How can an antibody hold a surface that mixes oily side chains with charges of both signs? Our target, a plasmid stabilization system protein from Cyanobacteriota, posed that problem across a strand and neighbouring helices. Covering hydrophobic groups generally pays, but buried polar groups need partners to replace the water they lose.

The target sequence was: MVLRIFISPKATRDLDNISDYLAQNNPDVALRFFDTTRQTIAKLAQTPYLGSLYFSNNSQLEGLRKWKVKGFDKYLIFYLIENEQLIIIRILHVSRNIRKIFNQEN

The starting antibody Fv was: VH: EVKLVESGGGLVKLGGSLKLSCAASGFTLDPDHMSWVRQTPEKRLELVAAISRRGGITYYPDTVKGLFTISRDNAKNTLYLQMSRLKSEDTALYYCTRIVYESGEFNYLEYWGQGTSVTVSS VL: DIVLTQSTSSLSASLGDRVTITCRASQDIINFFSWYQQRPDGTVKLLIYYAAYLHSGVPSRFSGSGSGTDYSLTITNLEQEDIATYFCQQSKSFLRRTFGGGTKLEIK

Folding the sequences together gives this model.
Amino acid sequence: MVLRIFISPKATRDLDNISDYLAQNNPDVALRFFDTTRQTIAKLAQTPYLGSLYFSNNSQLEGLRKWKVKGFDKYLIFYLIENEQLIIIRILHVSRNIRKIFNQEN
Amino acid sequence: EVKLVESGGGLVKLGGSLKLSCAASGFTLDPDHMSWVRQTPEKRLELVAAISRRGGITYYPDTVKGLFTISRDNAKNTLYLQMSRLKSEDTALYYCTRIVYESGEFNYLEYWGQGTSVTVSS
Amino acid sequence: DIVLTQSTSSLSASLGDRVTITCRASQDIINFFSWYQQRPDGTVKLLIYYAAYLHSGVPSRFSGSGSGTDYSLTITNLEQEDIATYFCQQSKSFLRRTFGGGTKLEIK
């Protein structure tokens, strides 16, 4: 079973912002990050329960899961599984204040 | 009507230079990744340049790296391809493409212009 | 680079026929795979994306299938307007997209 993938506008901006940041130092790394993130998401659509549950106080994010971008251990994909869809919520660096970000998420 | 219109093609001498333009109408280029794809006389399609929507990432295959330069001017809603030291194998129909992100869609959708013809003569 | 092979370069069929065009990738491309139609006037249009999703406005007689390294485009009830060359494309390497050699479809 392969879920249909939805990516939120915020997650798309996350991908662009991280890619642009990485490109400042090494454009090849930025290209690999962009490609590998999309490939990781496509693999998650095939096996969506691989990610660990991430517990937050935001009830709209109940069941949120996290999974590392392959080859980029400092970057996490946060996603939900709803209505046979894989919903990419955010893509964040581990150094970010992730709890604060999700408390502000509506 | 949403359109991509390429221009600047023509006949150019071996070793010469040419700058192609791609003007967008009915939309702005800001949210789109853009690329140039050429079709050789043998009808093969080859990507020759790509640029991210914010312009921070460019890609060129080895065959044209250091010879072609992609750029975008979002204020003029225009994409460019500067070609230098042109060779006979650069003779092709050059398409401008936009790679569109639609809100919520994981997949990018690619739309093509009509193309502009470049002929490199000896 | 990811190489795409369309083993059939030219195909002749009759109106109303069902035709299938195939494309093989040199590695697993995880459904990052599209089909394009190039009309004789040079106009290029997206038909199928992500292996099997029908692009908006494309007739339902077009369908895509496949996974891994093997993908196909099927056209049923062939019509005169379907005279075109059909190209496969991978986008697993997004800014390094590559194309198959094309399959020219002619109506008898």

Every structure here was predicted, and every effect on binding was computed from those models rather than measured. Numbering runs sequentially along each chain.

## Step 1: Three loops at once

Heavy-chain G56M and F106M, with light-chain K92T and F94D, were expected to weaken binding greatly. In CDR-H3, heavy-chain F106 had rested against target I5, R38 and I41; methionine reached I7 but left I41. Heavy-chain M56 added packing on target A23 and Q24. Light-chain T92 lost a backbone hydrogen bond to target Q39, and light-chain D94 lost contact with target D35 and R38. Removing two aromatic rings may have been costly.

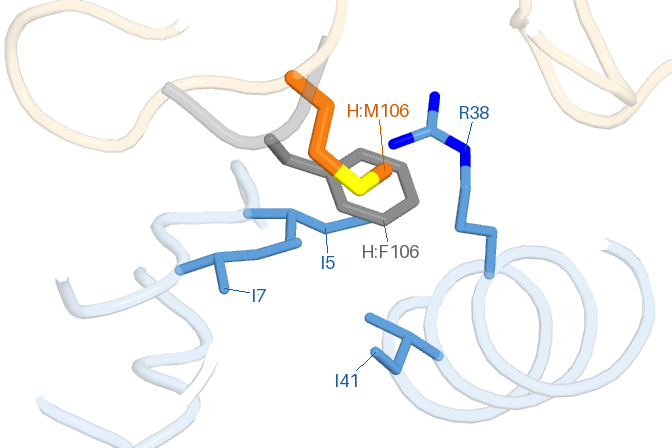
Heavy-chain F106M is shown with the old side chain gray, the new one orange, and target I5, I7, R38 and I41 blue. Dashes in these pictures mark polar contacts in a single prediction; some don't hold up in repeat predictions, and the text doesn't count them.

## Step 2: Two charged residues

What heavy-chain R54E and light-chain D28T produced was weaker predicted binding. Each removed a salt bridge, to target D20 and K43 respectively. The glutamate also brought negative charge toward an acidic patch, probably a poor match, though either swap could have caused the decline.

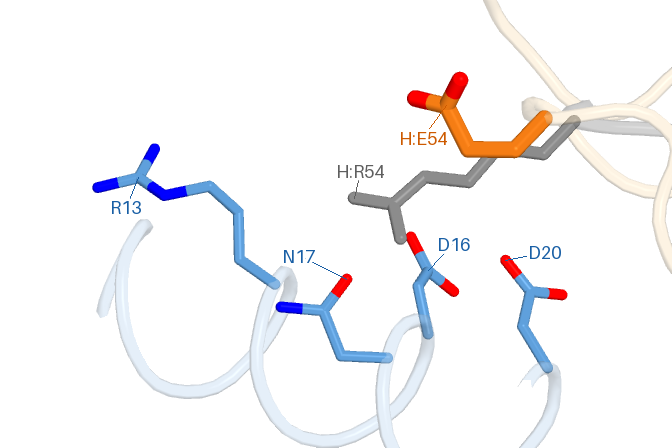
Heavy-chain R54E is shown with target R13, D16, N17 and D20.

## Step 3: Glycine out, glycine in

Heavy-chain G56S and light-chain K92G likely made a looser binder than the start, by prediction. The serine gained a hydrogen bond to target D20, but the glycine lost lysine's packing and backbone bond to target Q39. A more flexible CDR-L3 may have held that helix less well.

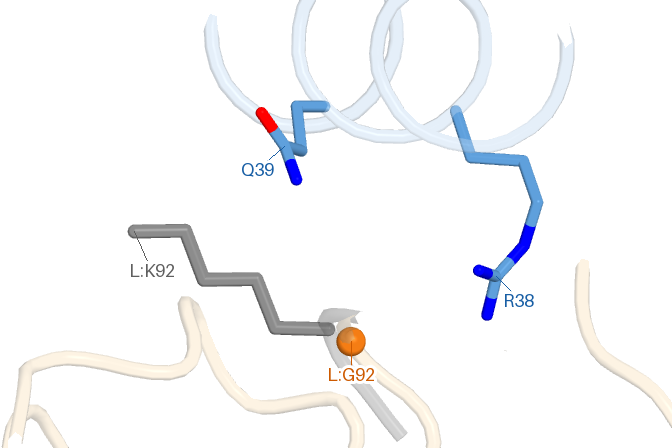
Light-chain K92G appears beside target R38 and Q39.

## Step 4: Small residues in the third loops

Heavy-chain G104A and light-chain S93D were expected to weaken binding. Glycine had formed a backbone-to-backbone hydrogen bond with target I7; alanine leaned on F6 instead. The new aspartate sat close to target D35, suggesting repulsion between like charges.

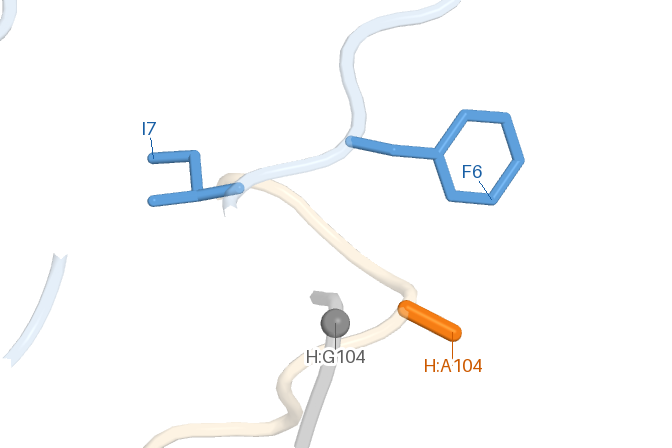
Heavy-chain G104A appears with target F6 and I7.

## Step 5: Two light-chain phenylalanines

What light-chain F32Y and F94N produced was weaker modelled binding. Tyrosine bonded to the backbone of target R38 but stopped packing against Q39. Asparagine kept its predecessor's partners, target F34, D35 and R38, although a small amide presumably covered them less well than a ring.

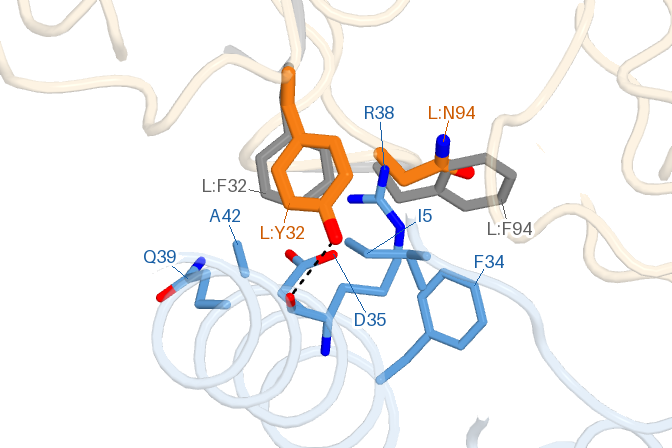
Light-chain F32Y and F94N are shown with target F34, D35, R38, Q39 and A42.

## Step 6: Swaps within chemical families

Heavy-chain R53K and F106W likely loosened predicted binding relative to the start. Lysine preserved the salt bridge to target D16, and tryptophan still met target I5, R38 and I41. Nearby, heavy-chain G104 lost its backbone bond to target I7. The larger ring may have shifted the loop, but the contacts gave no firm explanation.

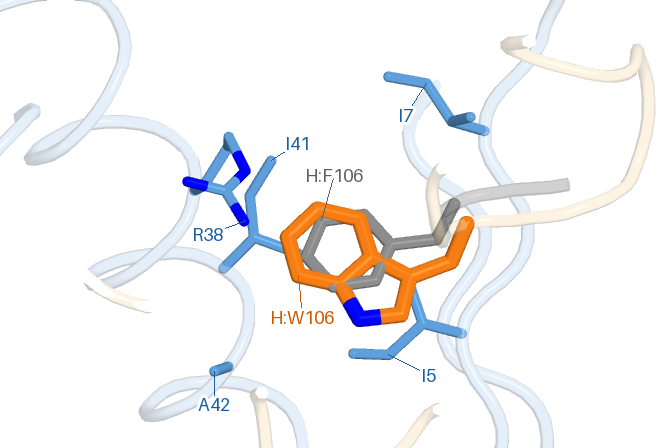
Heavy-chain F106W appears among target I5, I7, R38, I41 and A42.

## Step 7: Moving bulk along CDR-H3

Heavy-chain S103W and F106I were expected to weaken binding. Tryptophan covered target S8 and P9, where serine had made little contact. Isoleucine reached target I7 but gave up R38, perhaps because a branched chain cannot lie along arginine as a flat ring can.

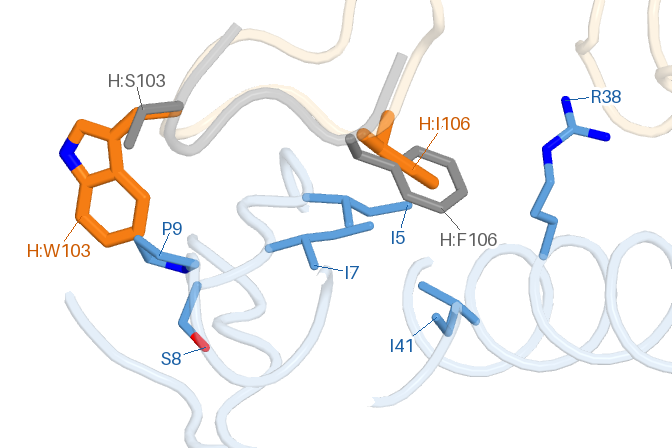
Heavy-chain F106I and S103W are shown with target I5, I7, S8, P9, R38 and I41.

## Step 8: Three rings and a leucine

What heavy-chain H33Y and light-chain I30L, K92Y and L95F produced was tighter predicted binding. Heavy-chain Y33 hydrogen-bonded to target D16 and packed against F34, which histidine had only grazed. Light-chain F95 also reached target F34 while retaining L31. Light-chain Y92 added a second hydrogen bond to target Q39, and light-chain L30 kept isoleucine's contacts.

Fuller hydrophobic cover and the new polar pairings plausibly shared the credit. All four swaps were carried forward as the best design so far.

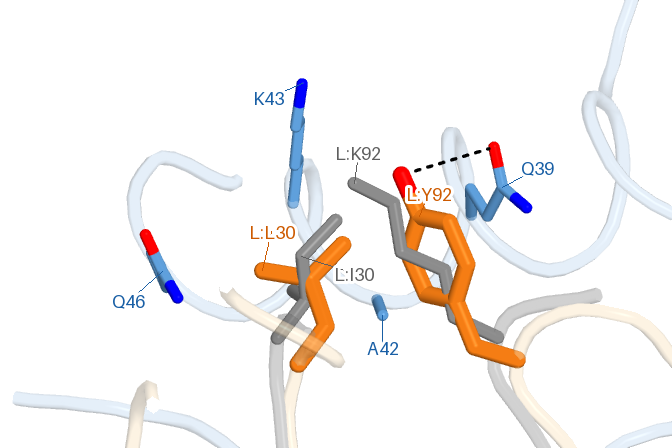
Light-chain I30L and K92Y appear with target Q39, A42, K43 and Q46.

## Step 9: Aromatics in CDR-L2 and CDR-L3

Light-chain Y50W, Y53Q, Y92E and F95M likely made a looser binder, as modelled, than the best design so far. Tryptophan settled against target I5, and glutamine traded packing on target R4 for a hydrogen bond. Glutamate lost the backbone bond to target Q39, and methionine let go of target F34. Those CDR-L3 losses may have outweighed the gains.

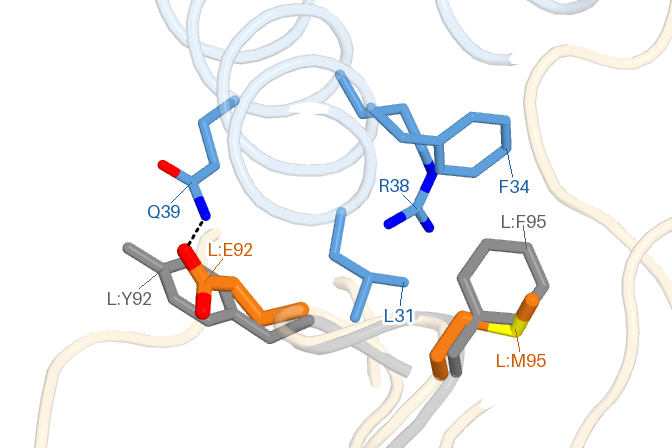
Light-chain Y92E and F95M are shown with target L31, F34, R38 and Q39.

## Step 10: Four separate loops

Heavy-chain I57Y and Y101R, with light-chain F32Y and S93P, were expected to weaken binding. Heavy-chain Y57 spread onto target A23 and P27, and arginine engaged target I7 and T12. However, light-chain residue 32 lost its packing on target Q39, light-chain Y92 lost a hydrogen bond there, and light-chain F95 left target F34. Proline's constrained backbone may have disturbed its CDR-L3 neighbours.

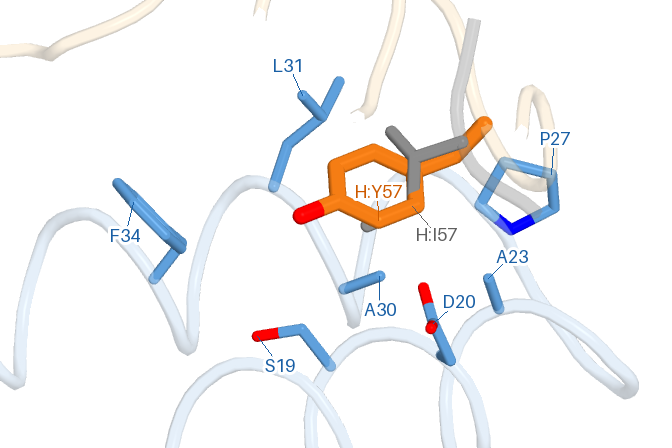
Heavy-chain I57Y appears with target S19, A23, P27, A30 and L31.

## Step 11: The second loop of each chain

What heavy-chain R54H and light-chain Y50L produced was essentially unaltered predicted binding, and neither was kept. Both new residues lacked steady contacts. The tyrosine had made little contact anyway, but the arginine had bonded to target N17 and D20. Those bonds were apparently dispensable here, perhaps because water could replace them.

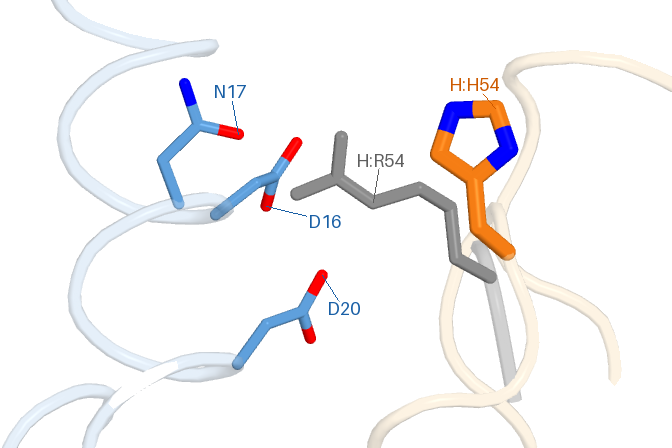
Heavy-chain R54H is shown with target D16, N17 and D20.

## Step 12: An isoleucine and an asparagine

Heavy-chain G56I and light-chain Y92N likely made a tighter binder, by prediction, than the best design so far. Isoleucine packed against target D20, which glycine had merely brushed. Asparagine retained the packing and both hydrogen bonds to target Q39, so those needed no ring. Elsewhere, heavy-chain F106 gained target F6 and I7. A closer overall fit may explain the improvement, and both swaps were carried forward.

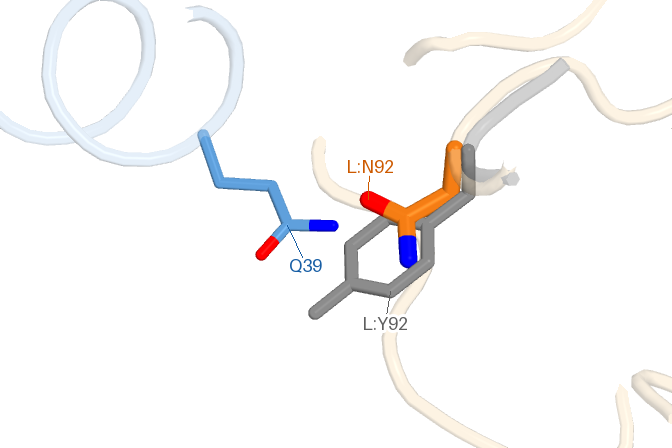
Light-chain Y92N appears beside target Q39.

## Step 13: Two adjacent pairs

Heavy-chain E105W and F106R, with light-chain F94A and F95R, were expected to weaken binding severely. Heavy-chain R106 all but abandoned the largely hydrophobic patch that phenylalanine had filled, probably because burying charge there was expensive. Tryptophan exchanged a salt bridge with target R4 for packing and a backbone bond to I5. Alanine no longer covered target F34 and R38, while light-chain R95 kept its contacts but set a charge beside oily target L31 and F34.

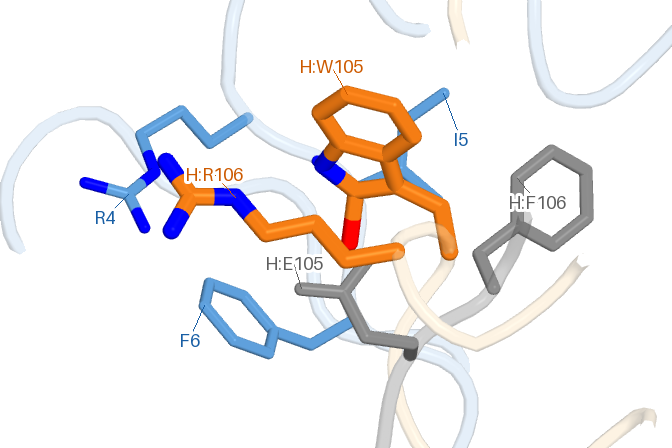
Heavy-chain F106R and E105W appear with target R4, I5 and F6, with the old binder laid onto the new pose.

## Step 14: Two CDR-L3 serines

What light-chain S91R and S93N produced was about the same computed binding, and neither was adopted. Arginine preserved serine's bond to target R38, which ran through the binder's backbone and so plausibly tolerated a different side chain. Asparagine added a hydrogen bond to target D35 without evident benefit.

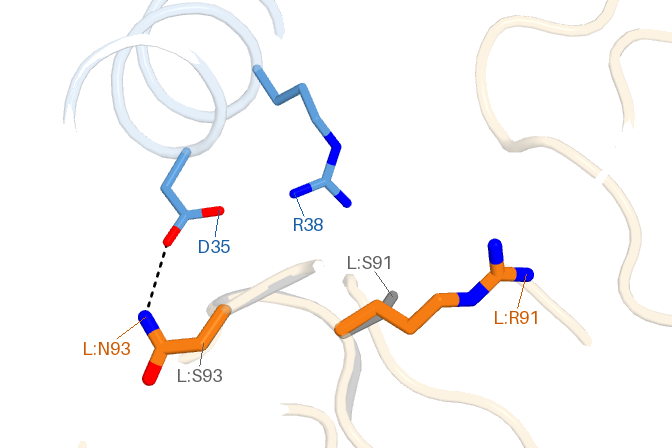
Light-chain S91R and S93N are shown with target D35 and R38.

## Step 15: From rings to branches

Heavy-chain F106I and light-chain F95L likely loosened modelled binding relative to the best design so far. Isoleucine lost target F6 and R38, and leucine lost target F34. Both remained hydrophobic, suggesting that reach and shape mattered too.

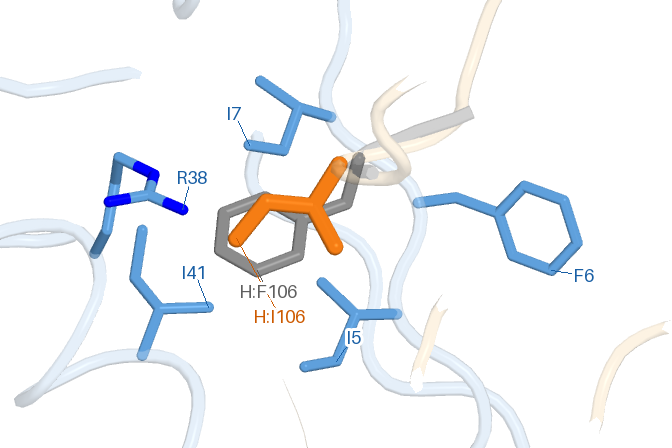
Heavy-chain F106I appears among target I5, F6, I7, R38 and I41.

## Step 16: Three rings and a lysine

Heavy-chain R53K, R54Y and G104F, with light-chain S93Y, were expected to leave binding about as it was. Lysine maintained the salt bridge to target D16, while heavy-chain Y54 lost the bonds to target N17 and D20. Phenylalanine covered target F6, S8 and P9 and kept the backbone bond to I7, which therefore did not require glycine. Light-chain Y93 rested against target D35. Gains and losses may have cancelled, and none of these swaps was kept.

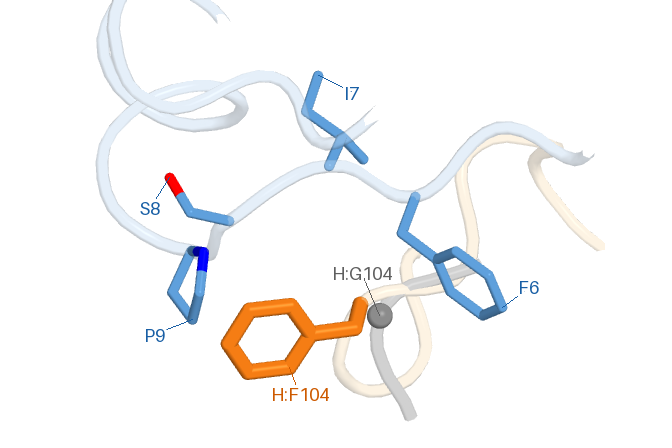
Heavy-chain G104F is shown with target F6, I7, S8 and P9.

## The design and its lessons

The best design overall came from step 12 and was predicted to bind better than the start. It carried heavy-chain H33Y and G56I, with light-chain I30L, K92N and L95F.

Its sequence was: VH: EVKLVESGGGLVKLGGSLKLSCAASGFTLDPDYMSWVRQTPEKRLELVAAISRRGIITYYPDTVKGLFTISRDNAKNTLYLQMSRLKSEDTALYYCTRIVYESGEFNYLEYWGQGTSVTVSS VL: DIVLTQSTSSLSASLGDRVTITCRASQDILNFFSWYQQRPDGTVKLLIYYAAYLHSGVPSRFSGSGSGTDYSLTITNLEQEDIATYFCQQSNSFFRRTFGGGTKLEIK

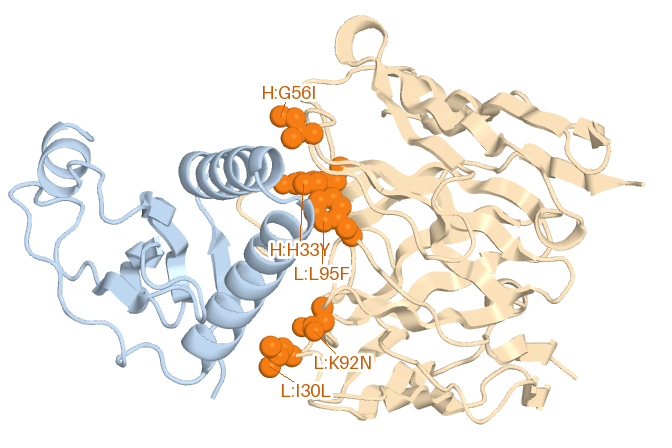
The final complex shows the target pale blue, the binder pale orange, and side chains that differ from the start as orange spheres.

So what did this target want? Swaps always came in groups, so each position's role remains an inference. The predictions favored phenylalanine at heavy-chain 106, between the target's strand and its R38 and I41. They also favored phenylalanines at light-chain 32, 94 and 95, along the target helix from L31 to A42, and tyrosine at heavy-chain 33, spanning target F34 and D16.

Around that core, they favored asparagine or tyrosine at light-chain 92, bonding twice to target Q39, and isoleucine at heavy-chain 56. Either arginine or lysine at heavy-chain 53 paired with target D16, while heavy-chain 54 tolerated neutral rings. The predictions argued against replacing the core phenylalanines, even with other hydrophobic residues, against putting charge into the oily patches, and against placing acids beside target D20 or D35.